Biochemist: A phenylalanine sits on a strand of the LexA repressor, just beyond a loop with two consecutive prolines. What does an antibody Fv need to recognize that site?

The target sequence is: MSDLSTRVRLRREQLGLSQQELARRMGYRSRSSITKLEKGINDLPQSKVEELAQALETTPAALLGLDAPCACPLGFEPLPAMVQVPLIGSIACGTPITAEQNIECYIGVPAAWHADFALTCHGDSMSPTICNGDIVCIRCQPEVEQGEIAAVRVGEEATLKHFHRQGDAVMLLADNAAVCPPMFYAGEQLSELHIEGKAVGLCRGL

The starting Fv is: VH: EVQLQQSGAELVRPGALVKLSCKASGFTISKYAIHWVKQRPEQGLELIGWILAGFGITIYDPKFQDKASITADTSSNTAYLQLSSLTSEDTAVYYCARQNNRSLDYWGQGTTLTVSS VL: DIKMTQSPSSMSASLGESVTITCKASRDILKSLSWYQQKPWKSPKTLIYYADKLADGVPSRFSGSGSGQDYSLTISSLESDDTATYYCLQSLENPFTFGSGTKLELK

Backbone model:
């Protein structure tokens, strides 16, 4: 009994169709052709597989078993679902960070990160957490939680720092704080601070 | 409303140790970097170092690393500069200042230290 | 360490003149430069931050400019109250370093 014949029978039964009703959908006068098909006696040309998929309200791939997920080998996990996000290169002054003129290319990242764009990290201010050359994936959001790594615009600069809200002020702290001084914003200077989003993952080549 | 109130003038002997204070009002001192700046008579400004007490970060200019100790007491909202092994070279006015962005936006009134025998 | 070279060390000028003070950094400081005014017997006062942004309460006759390694402070229409010593400060990297200062006097 072929896998096709089994899938045809199971799908027909799932739809609540008799063999006679499926035969009618196929344009056959009797159920005998369906009976033979479900017993694995007949070979079908490709055009008949397509007609059969239509009659069974499914796809040819489903009937042929070609759409089933691949089983992972022992000791491996399936690849995560992936999405494409824009990698931002140069940021034109006064533009949204994801403006088309700022996009260098698109990269694939895990969908579970919920990233909206990515940046290349330049410099060592966030070392060792984020190193020079790392691709950092950012989720767009207007606020971040205490201590999270935020992508922030201040004046003409965009930077990655730990975000700390401290009463009526904001502090941006580098992981490499012994070399890279903190940034503090209070009063009118707060209005110049723009949170682009939070870092949710990174990609690092070796 | 932001203010930095420094301790009064000090007259001390060579070889002594002194601890200068800088009390903040209008903000929480442990949440900002507090800088200490030295100015000898008729001379320019020199940064000694700074402290970000809430994060346990203290940074010194290498020239002052064996001379100065910067601390803070969060409960009294006060930063301190301790100077050891005093010499005539330490006779100066000492300022504390709060950092905002990458500048020093509020300054204390200064504390005059005179090292004399 | 980032070295700041400030010039001139002193200058004299008349009321109403425009004067310019310069600071050169030993490398690009990404506009992380501030200017301070210190009048005799007083603590310093912030004039300019981020190279060209005027601090609160500072008269508009003060302006800053520059990028990269080269920065300047300009005082247009000099007033008697502007007699002071002026300092630049780089704050890109620790340790923060001041310029040597420029003493401005009226003729």
């Amino acid at each position: 009994m072929s896998d096709l014949s089994t899938r045809v029978r199971l799908r027909r039964e799932q739809l609540g169709l008799s063999q006679q009703e499926l035969a009618r959908r196929m344009g056959y006068r009797s159920r005998s052709s369906i009976t033979k098909l479900e017993k694995g006696i007949n070979d079908l040309p490709q055009s008949k597989v397509e007609e059969l998929a239509q009659a069974l309200e499914t796809t040819p791939a489903a009937l042929l078993g070609l759409d089933a997920p691949c089983a992972c080998p022992l000791g491996f996990e399936p690849l995560p679902a992936m999405v494409q996000v824009p990698l931002i290169g140069s940021i034109a002054c006064g533009t949204p960070i994801t403006a088309e003129q700022n996009i260098e290319c698109y990269i694939g990242v895990p969908a579970a990160w919920h990233a909206d764009f990515a940046l290349t990290c330049h410099g060592d201010s966030m070392s060792p957490t984020i190193c020079n050359g790392d691709i950092v994936c950012i989720r767009c959001q207007p606020e971040v939680e205490q201590g999270e790594i935020a992508a922030v615009r201040v004046g003409e600069e965009a930077t990655l720092k730990h975000f700390h809200r401290q009463g009526d002020a904001v502090m941006l702290l580098a992981d490499n704080a012994a070399v890279c001084p903190p940034m503090f914003y209070a009063g009118e200077q707060l209005s110049e601070l723009h949170i682009e989003g939070k870092a949710v993952g990174l990609c690092r080549g070796l | 409303e932001v203010q930095l109130q420094q301790s009064g003038a000090e007259l001390v002997r060579p070889g002594a140790l002194v601890k200068l204070s800088c009390k903040a009002s209008g903000f929480t001192i442990s949440k900002y970097a507090i800088h200490w700046v030295k100015q000898r008579p008729e001379q320019g400004l020199e940064l000694i170092g700074w402290i970000l007490a809430g994060f346990g970060i203290t940074i010194y200019d290498p020239k002052f690393q064996d001379k100065a100790s910067i601390t803070a007491d969060t409960s009294s909202n006060t930063a301190y500069l301790q100077l050891s092994s005093l010499t005539s070279e330490d006779t100066a006015v000492y300022y504390c200042a709060r950092q905002n962005n990458r500048s020093l936006d509020y300054w204390g009134q200064g504390t005059t230290l005179t090292v004399s025998s | 360490d980032i070295k700041m070279t400030q010039s001139p060390s002193s200058m004299s000028a008349s009321l109403g003149e425009s004067v310019t003070i310069t600071c050169k950094a030993s490398r690009d400081i990404l506009k992380s430069l501030s200017w301070y005014q210190q009048k005799p017997w007083k603590s310093p006062k912030t004039l300019i931050y981020y190279a060209d942004k005027l601090a609160d309460g500072v008269p508009s006759r003060f302006s800053g400019s520059g990028s990269g390694q080269d920065y300047s402070l300009t005082i247009s229409s000099l007033e008697s109250d502007d007699t002071a010593t002026y300092y630049c400060l780089q704050s890109l990297e620790n340790p923060f370093t001041f310029g040597s200062g420029t003493k401005l006097e009226l003729k």

Structural biologist: All structures and binding effects here come from computed models of the complex, not measurements. Numbering is sequential along each chain. I mark antibody residues as heavy or light; all others belong to LexA.

Biochemist: What happens with heavy Y32F, heavy L52V and light N94A?

Structural biologist: They are predicted to impair binding severely. In the starting design, heavy Tyr32 lies against Ala169 and Phe184, heavy Leu52 touches Met171 and Phe184, and light Asn94 hydrogen-bonds to the backbone of Ala178 and Val179. Each substitution trims a side chain, but this candidate has no reliable placement to show which loss matters.

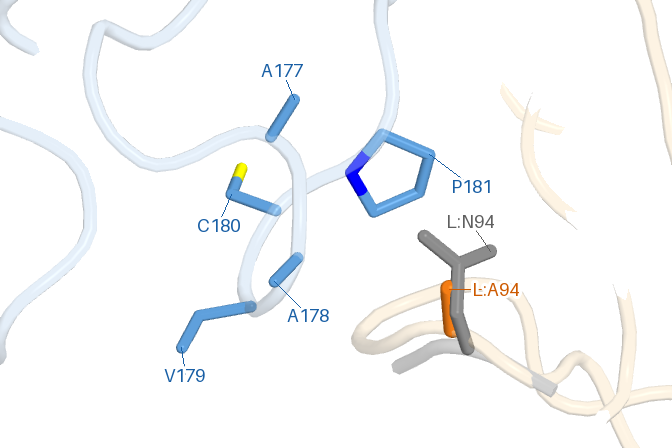
Light N94A is shown near Ala178 and Val179, with the old side chain gray, the new one orange and LexA residues blue. Each close-up shows one of several predicted models, with close polar atoms joined by dashes; the discussion ignores those that don't recur across predictions.

Biochemist: And heavy F55S alone?

Structural biologist: That is far less likely to bind, by the model. Heavy Phe55, in CDR-H2, covers His164, Met171 and Leu173. The new arrangement is uncertain, but serine is probably too small and polar for this largely hydrophobic patch.

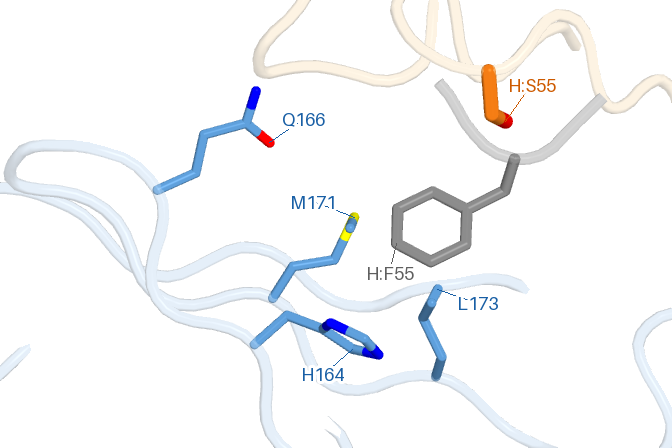
Heavy F55S is shown with LexA's His164, Met171 and Leu173.

Biochemist: How about heavy K31Y, F55Y and Q99D?

Structural biologist: This set is also predicted to impair binding greatly. Heavy Lys31 originally touches Gln166, while heavy Gln99 meets Phe184 and hydrogen-bonds to the Pro182 backbone. Burying aspartate's charge, or a new hydroxyl at heavy 55, could be costly, but no dependable structure confirms either idea.

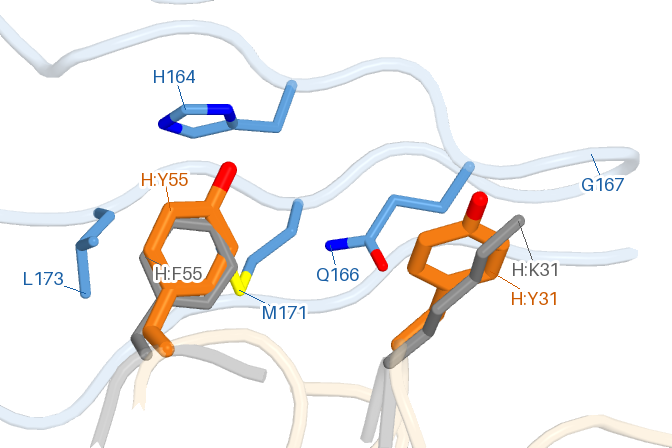
Heavy F55Y and K31Y are overlaid on the earlier pose near LexA's His164, Gln166 and Met171.

Biochemist: What of heavy N101V and R102G with light S91V?

Structural biologist: By the model, that candidate is less likely to bind. In CDR-H3, heavy Asn101 pairs backbones with Phe184 and touches Tyr185, and heavy Arg102 rests on Met183; light Ser91 only grazes Pro181. Glycine may uncover Met183 and loosen the antibody loop, though the new contacts are unresolved.

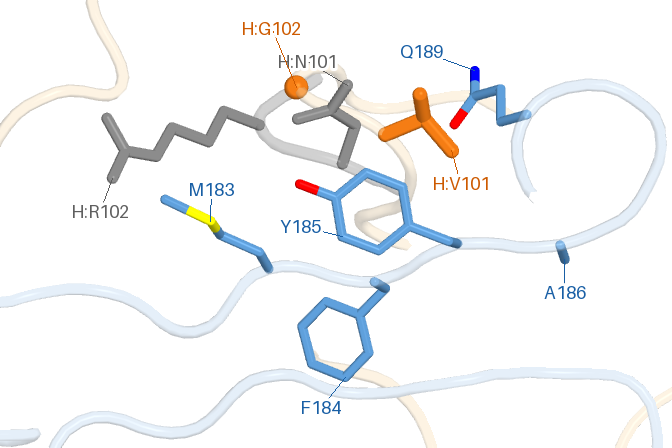
Heavy N101V and R102G are overlaid on the earlier pose beside LexA's Met183, Phe184 and Tyr185.

Biochemist: And heavy N100F with light Y49W and D56Y?

Structural biologist: They are predicted to impair binding sharply, so the starting design remains the current lead. Heavy Asn100 hydrogen-bonds to Gln189, light Tyr49 touches that glutamine, and light Asp56 lies near the similarly charged Glu188. Added bulk and a lost hydrogen bond might outweigh any relief from repulsion, but the Fv cannot be placed confidently.

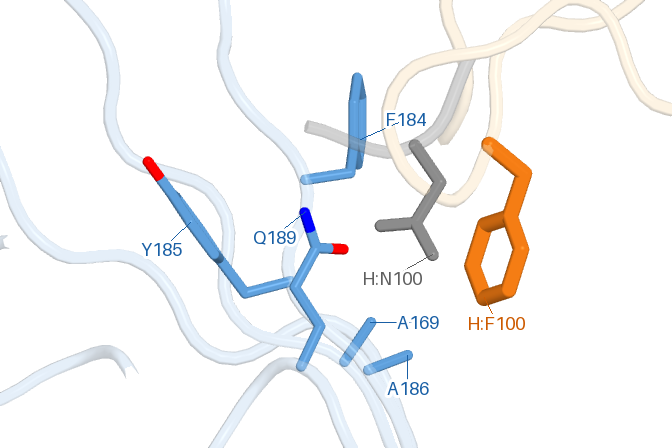
Heavy N100F is shown near LexA's Phe184, Tyr185 and Gln189.

Biochemist: What do heavy K31F, heavy A33P and light N94Y do?

Structural biologist: Together they are predicted to improve binding, and all enter the current lead. Where lysine meets just Gln166, heavy Phe31 in CDR-H1 also reaches His164, Arg165, Ala169, Met171 and Phe184. Heavy Pro33 keeps alanine's contact with Phe184. In CDR-L3, light Tyr94 trades hydrogen bonds for packing along the loop from Ala178 to Pro182.

Broader coverage plausibly offsets the losses: heavy Trp50 leaves Pro182, heavy Leu52 leaves Phe184, and heavy Gln99 loses its hydrogen bond. No single substitution can take the credit here.

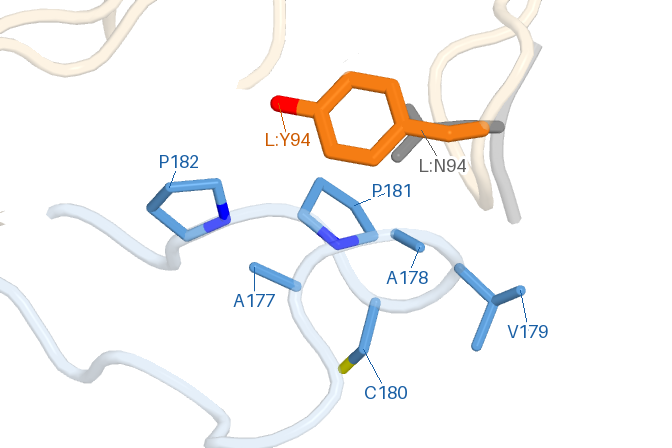
Light N94Y is shown along LexA's loop from Ala177 to Pro182.

Biochemist: From there, what about heavy F31M, P33L and I57V?

Structural biologist: Binding becomes far less likely, by the model. The substitutions remove the broadly packed ring at heavy 31, replace the rigid proline beside Phe184, and shorten heavy Ile57, which touches Leu173. A poorer fit is plausible, although no trustworthy complex emerges.

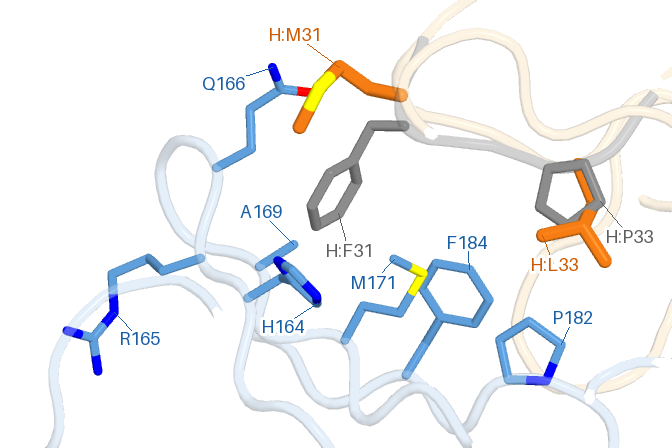
Heavy F31M and P33L are overlaid on the earlier pose near LexA's Gln166, Met171 and Phe184.

Biochemist: And heavy F31Y and L52F with light F96D?

Structural biologist: These are predicted to impair binding strongly, leaving the geometry uncertain. Heavy Phe31 and heavy Leu52 both touch Met171, so enlarging them may crowd it. Light Phe96 lies against Pro181, whose nonpolar ring should suit an aromatic partner better than a carboxylate.

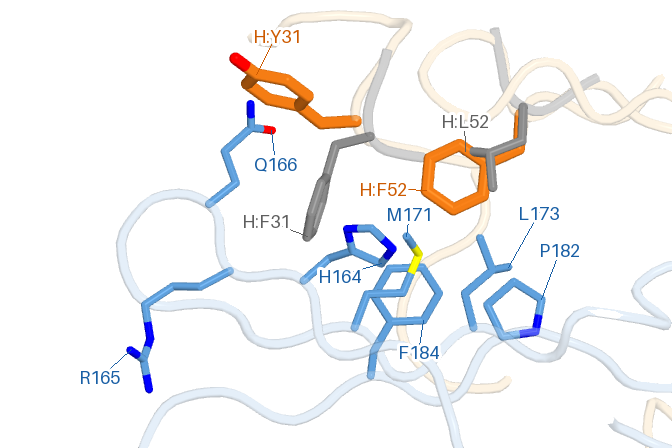
Heavy F31Y and L52F are overlaid on the earlier pose by LexA's His164, Met171 and Phe184.

Biochemist: How do heavy Y32R, Q99F and N101S fare?

Structural biologist: This candidate is more likely to bind, by the model, and becomes the current lead. Heavy Gln99 and heavy Asn101 only brush LexA in the previous lead. Now heavy Phe99 sits against Pro181, while heavy Ser101 touches Met183 and Phe184 and hydrogen-bonds to the backbone of Pro182 and Phe184. Serine's small size may allow that close approach.

Heavy Arg32 retains tyrosine's contact with Phe184; heavy Pro33 loses its own, and heavy Ile59 gains Ala177. The individual contributions cannot be separated.

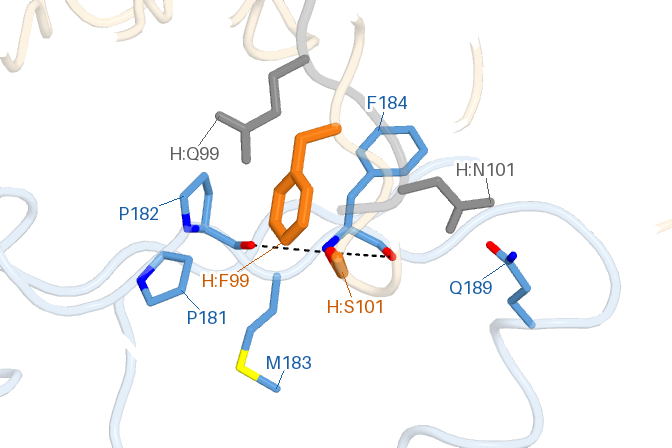
Heavy N101S and Q99F are shown with LexA's Pro181 through Phe184.

Biochemist: What about heavy R102Y alone?

Structural biologist: It is predicted to improve binding and is carried forward. In the preceding lead, heavy Arg102 hydrogen-bonds to the Phe184 backbone and forms a salt bridge with Glu192. Tyrosine gives up both to lie against Met183. Heavy Pro33 regains Phe184, while heavy Ser101 loses its bond to Pro182. An aromatic ring on methionine may be worth more here than polar interactions that compete with water.

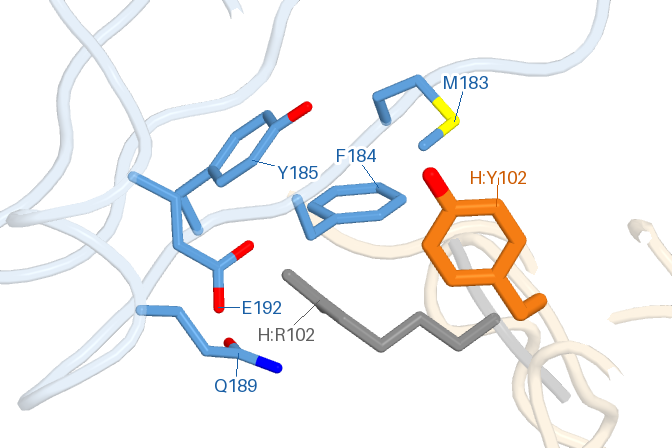
Heavy R102Y is shown with LexA's Met183, Phe184 and Glu192.

Biochemist: And light Y94I?

Structural biologist: That is predicted to impair binding. In the current lead, light Tyr94 covers Ala178 through Pro181 and pairs backbones with Val179. Isoleucine preserves most of this but misses Cys180, and light Glu93 loses Val179. A branched side chain seems to cover the loop less fully than a ring.

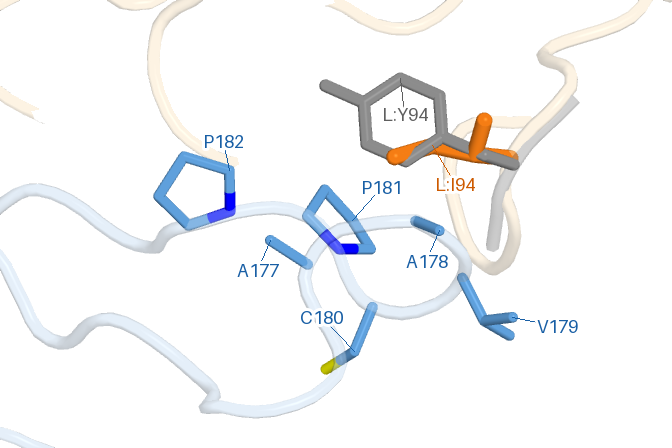
Light Y94I is shown beside LexA's Val179, Cys180 and Pro181.

Biochemist: What does light Y94S do?

Structural biologist: It makes binding much less likely, by the model. Serine contacts only Ala178, and its backbone hydrogen bond shifts there from Val179. Heavy Trp50 picks up Pro182, apparently too little to compensate for the uncovered loop.

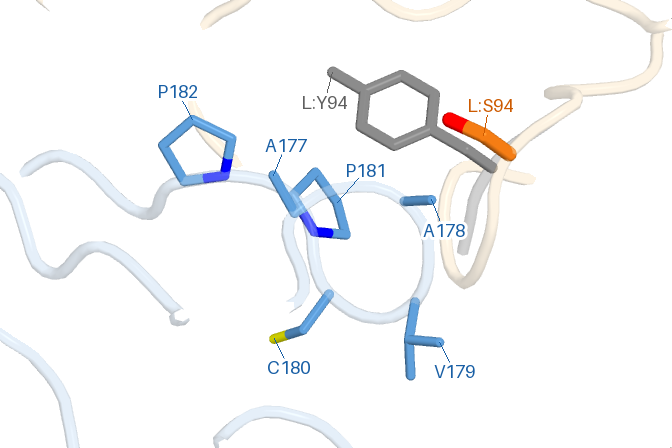
Light Y94S is shown beside LexA's Ala178 through Pro181.

Biochemist: How about heavy F31K, R32L and Y102R?

Structural biologist: The combination is predicted to impair binding severely. It removes heavy Phe31 from the strand surface and heavy Tyr102 from Met183, and replaces heavy Arg32 beside Phe184. The new contacts are unknown, but the result agrees with the earlier preference for tyrosine at heavy 102.

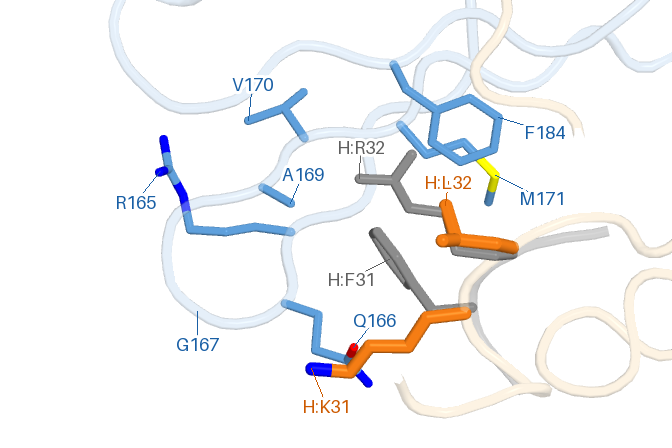
Heavy F31K and R32L are overlaid on the earlier pose near LexA's Gln166, Met171 and Phe184.

Biochemist: And heavy S101R?

Structural biologist: Predicted binding is essentially unchanged, so the current lead keeps serine. Arginine retains the Met183 contact and the bond to Phe184's backbone, adding packing with Tyr185, a hydrogen bond to Gln189 and a salt bridge with Glu192. Heavy Pro33 moves from Phe184 to Pro182, heavy Trp50 gains Pro182, heavy Asn100 pairs backbones with Phe184, and heavy Phe55 loses Met171. The losses, plus the cost of immobilizing and desolvating arginine, may cancel the gains.

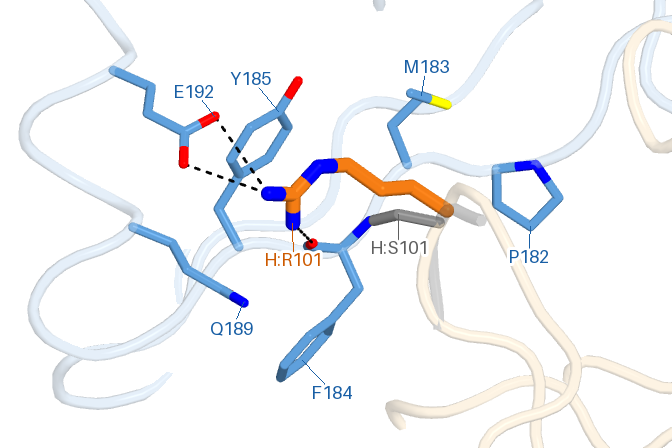
Heavy S101R is shown with LexA's Phe184, Tyr185, Gln189 and Glu192.

Biochemist: What happens with light Y94N?

Structural biologist: Restoring asparagine is predicted to impair binding greatly. It keeps the Ala178 contact and the Val179 backbone pairing, and hydrogen-bonds to Ala177's backbone, but stops packing against Val179, Cys180 and Pro181. Heavy Phe99 also loses Pro181, and heavy Trp50 shifts from Ala177 to Pro182. This loop appears to reward coverage over an extra hydrogen bond.

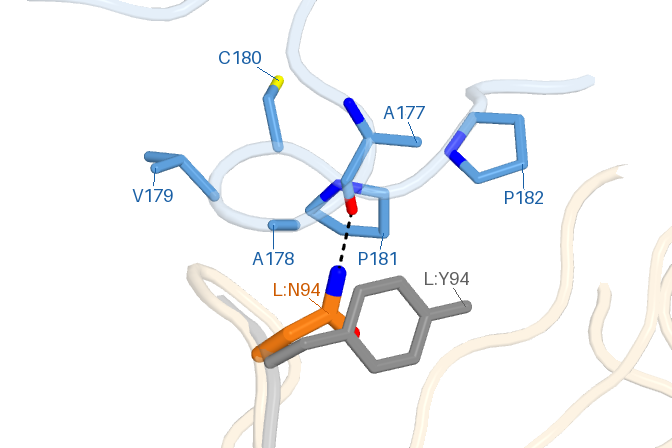
Light Y94N is shown along LexA's Ala177 through Pro182.

Biochemist: And heavy Y102F with light E93L and Y94I?

Structural biologist: By the model, this candidate is far less likely to bind. Heavy Phe102 still meets Met183 and light Leu93 still meets Val179, while light Ile94 again misses Cys180. Heavy Trp50 and heavy Ile57 both lose Ala177. These modest changes do not fully explain so large a drop.

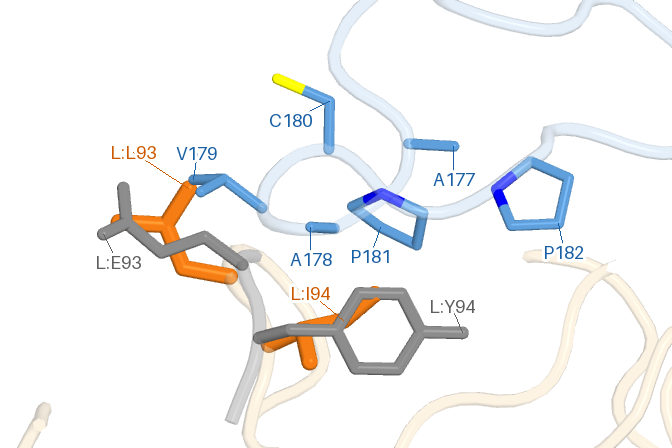
Light Y94I and E93L are shown near LexA's Ala178, Val179 and Cys180.

Biochemist: What about heavy T28L, F31L and I57V?

Structural biologist: They are predicted to impair binding. Heavy Thr28 skims Gln166, whereas leucine there finds no consistent partner. Heavy Leu31 replaces the ring's broad packing with only a hydrogen bond from its backbone to Gln166. Heavy Val57 loses Leu173 and scarcely reaches Ala177. Reduced coverage is the likely cause, though its source is not isolated.

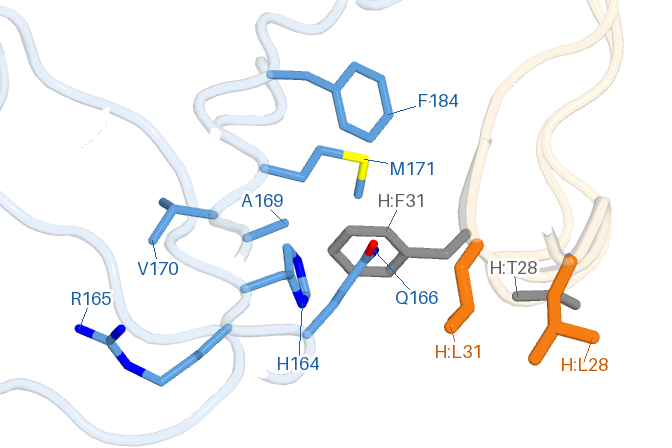
Heavy F31L and T28L are shown with LexA's Gln166, Met171 and Phe184.

Biochemist: Which design comes out best overall?

Structural biologist: The current lead, carrying heavy K31F, Y32R, A33P, Q99F, N101S and R102Y with light N94Y. By the model, it is far more likely to bind than the starting Fv, and its interface is confidently predicted.

Its sequence is: VH: EVQLQQSGAELVRPGALVKLSCKASGFTISFRPIHWVKQRPEQGLELIGWILAGFGITIYDPKFQDKASITADTSSNTAYLQLSSLTSEDTAVYYCARFNSYSLDYWGQGTTLTVSS VL: DIKMTQSPSSMSASLGESVTITCKASRDILKSLSWYQQKPWKSPKTLIYYADKLADGVPSRFSGSGSGQDYSLTISSLESDDTATYYCLQSLEYPFTFGSGTKLELK

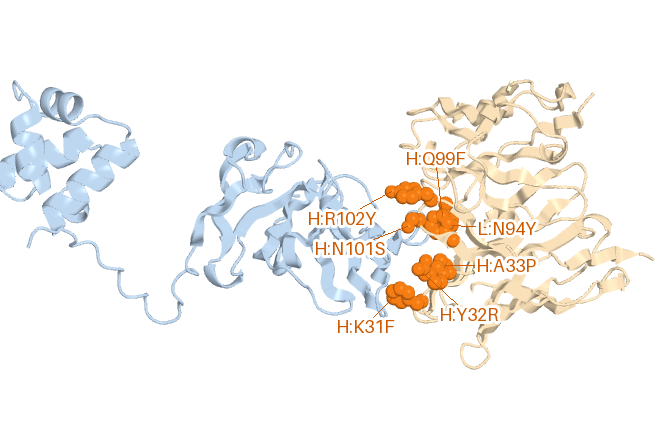
The whole final complex shows LexA in pale blue and the Fv in pale orange, with side chains that differ from the start as orange spheres.

Biochemist: So what does this target want from a binder?

Structural biologist: The predictions favor aromatic coverage of a largely nonpolar surface. Single substitutions give the clearest support: light Tyr94 along Ala178 to Pro181, heavy Phe55 over His164, Met171 and Leu173, and heavy Tyr102 against Met183.

Combined substitutions suggest, less firmly, heavy Phe31 across the strands, heavy Phe99 and light Phe96 around Pro181, heavy Arg32 and heavy Pro33 beside Phe184, and heavy Ile57 reaching Leu173. At heavy 101, serine and arginine both hydrogen-bond to Phe184's backbone and serve about equally.

The predictions disfavor exchanging those rings for small, aliphatic or charged side chains, and giving up nonpolar packing merely to add a hydrogen bond or salt bridge. Rings also need the right location, since several candidates that add them fare much worse.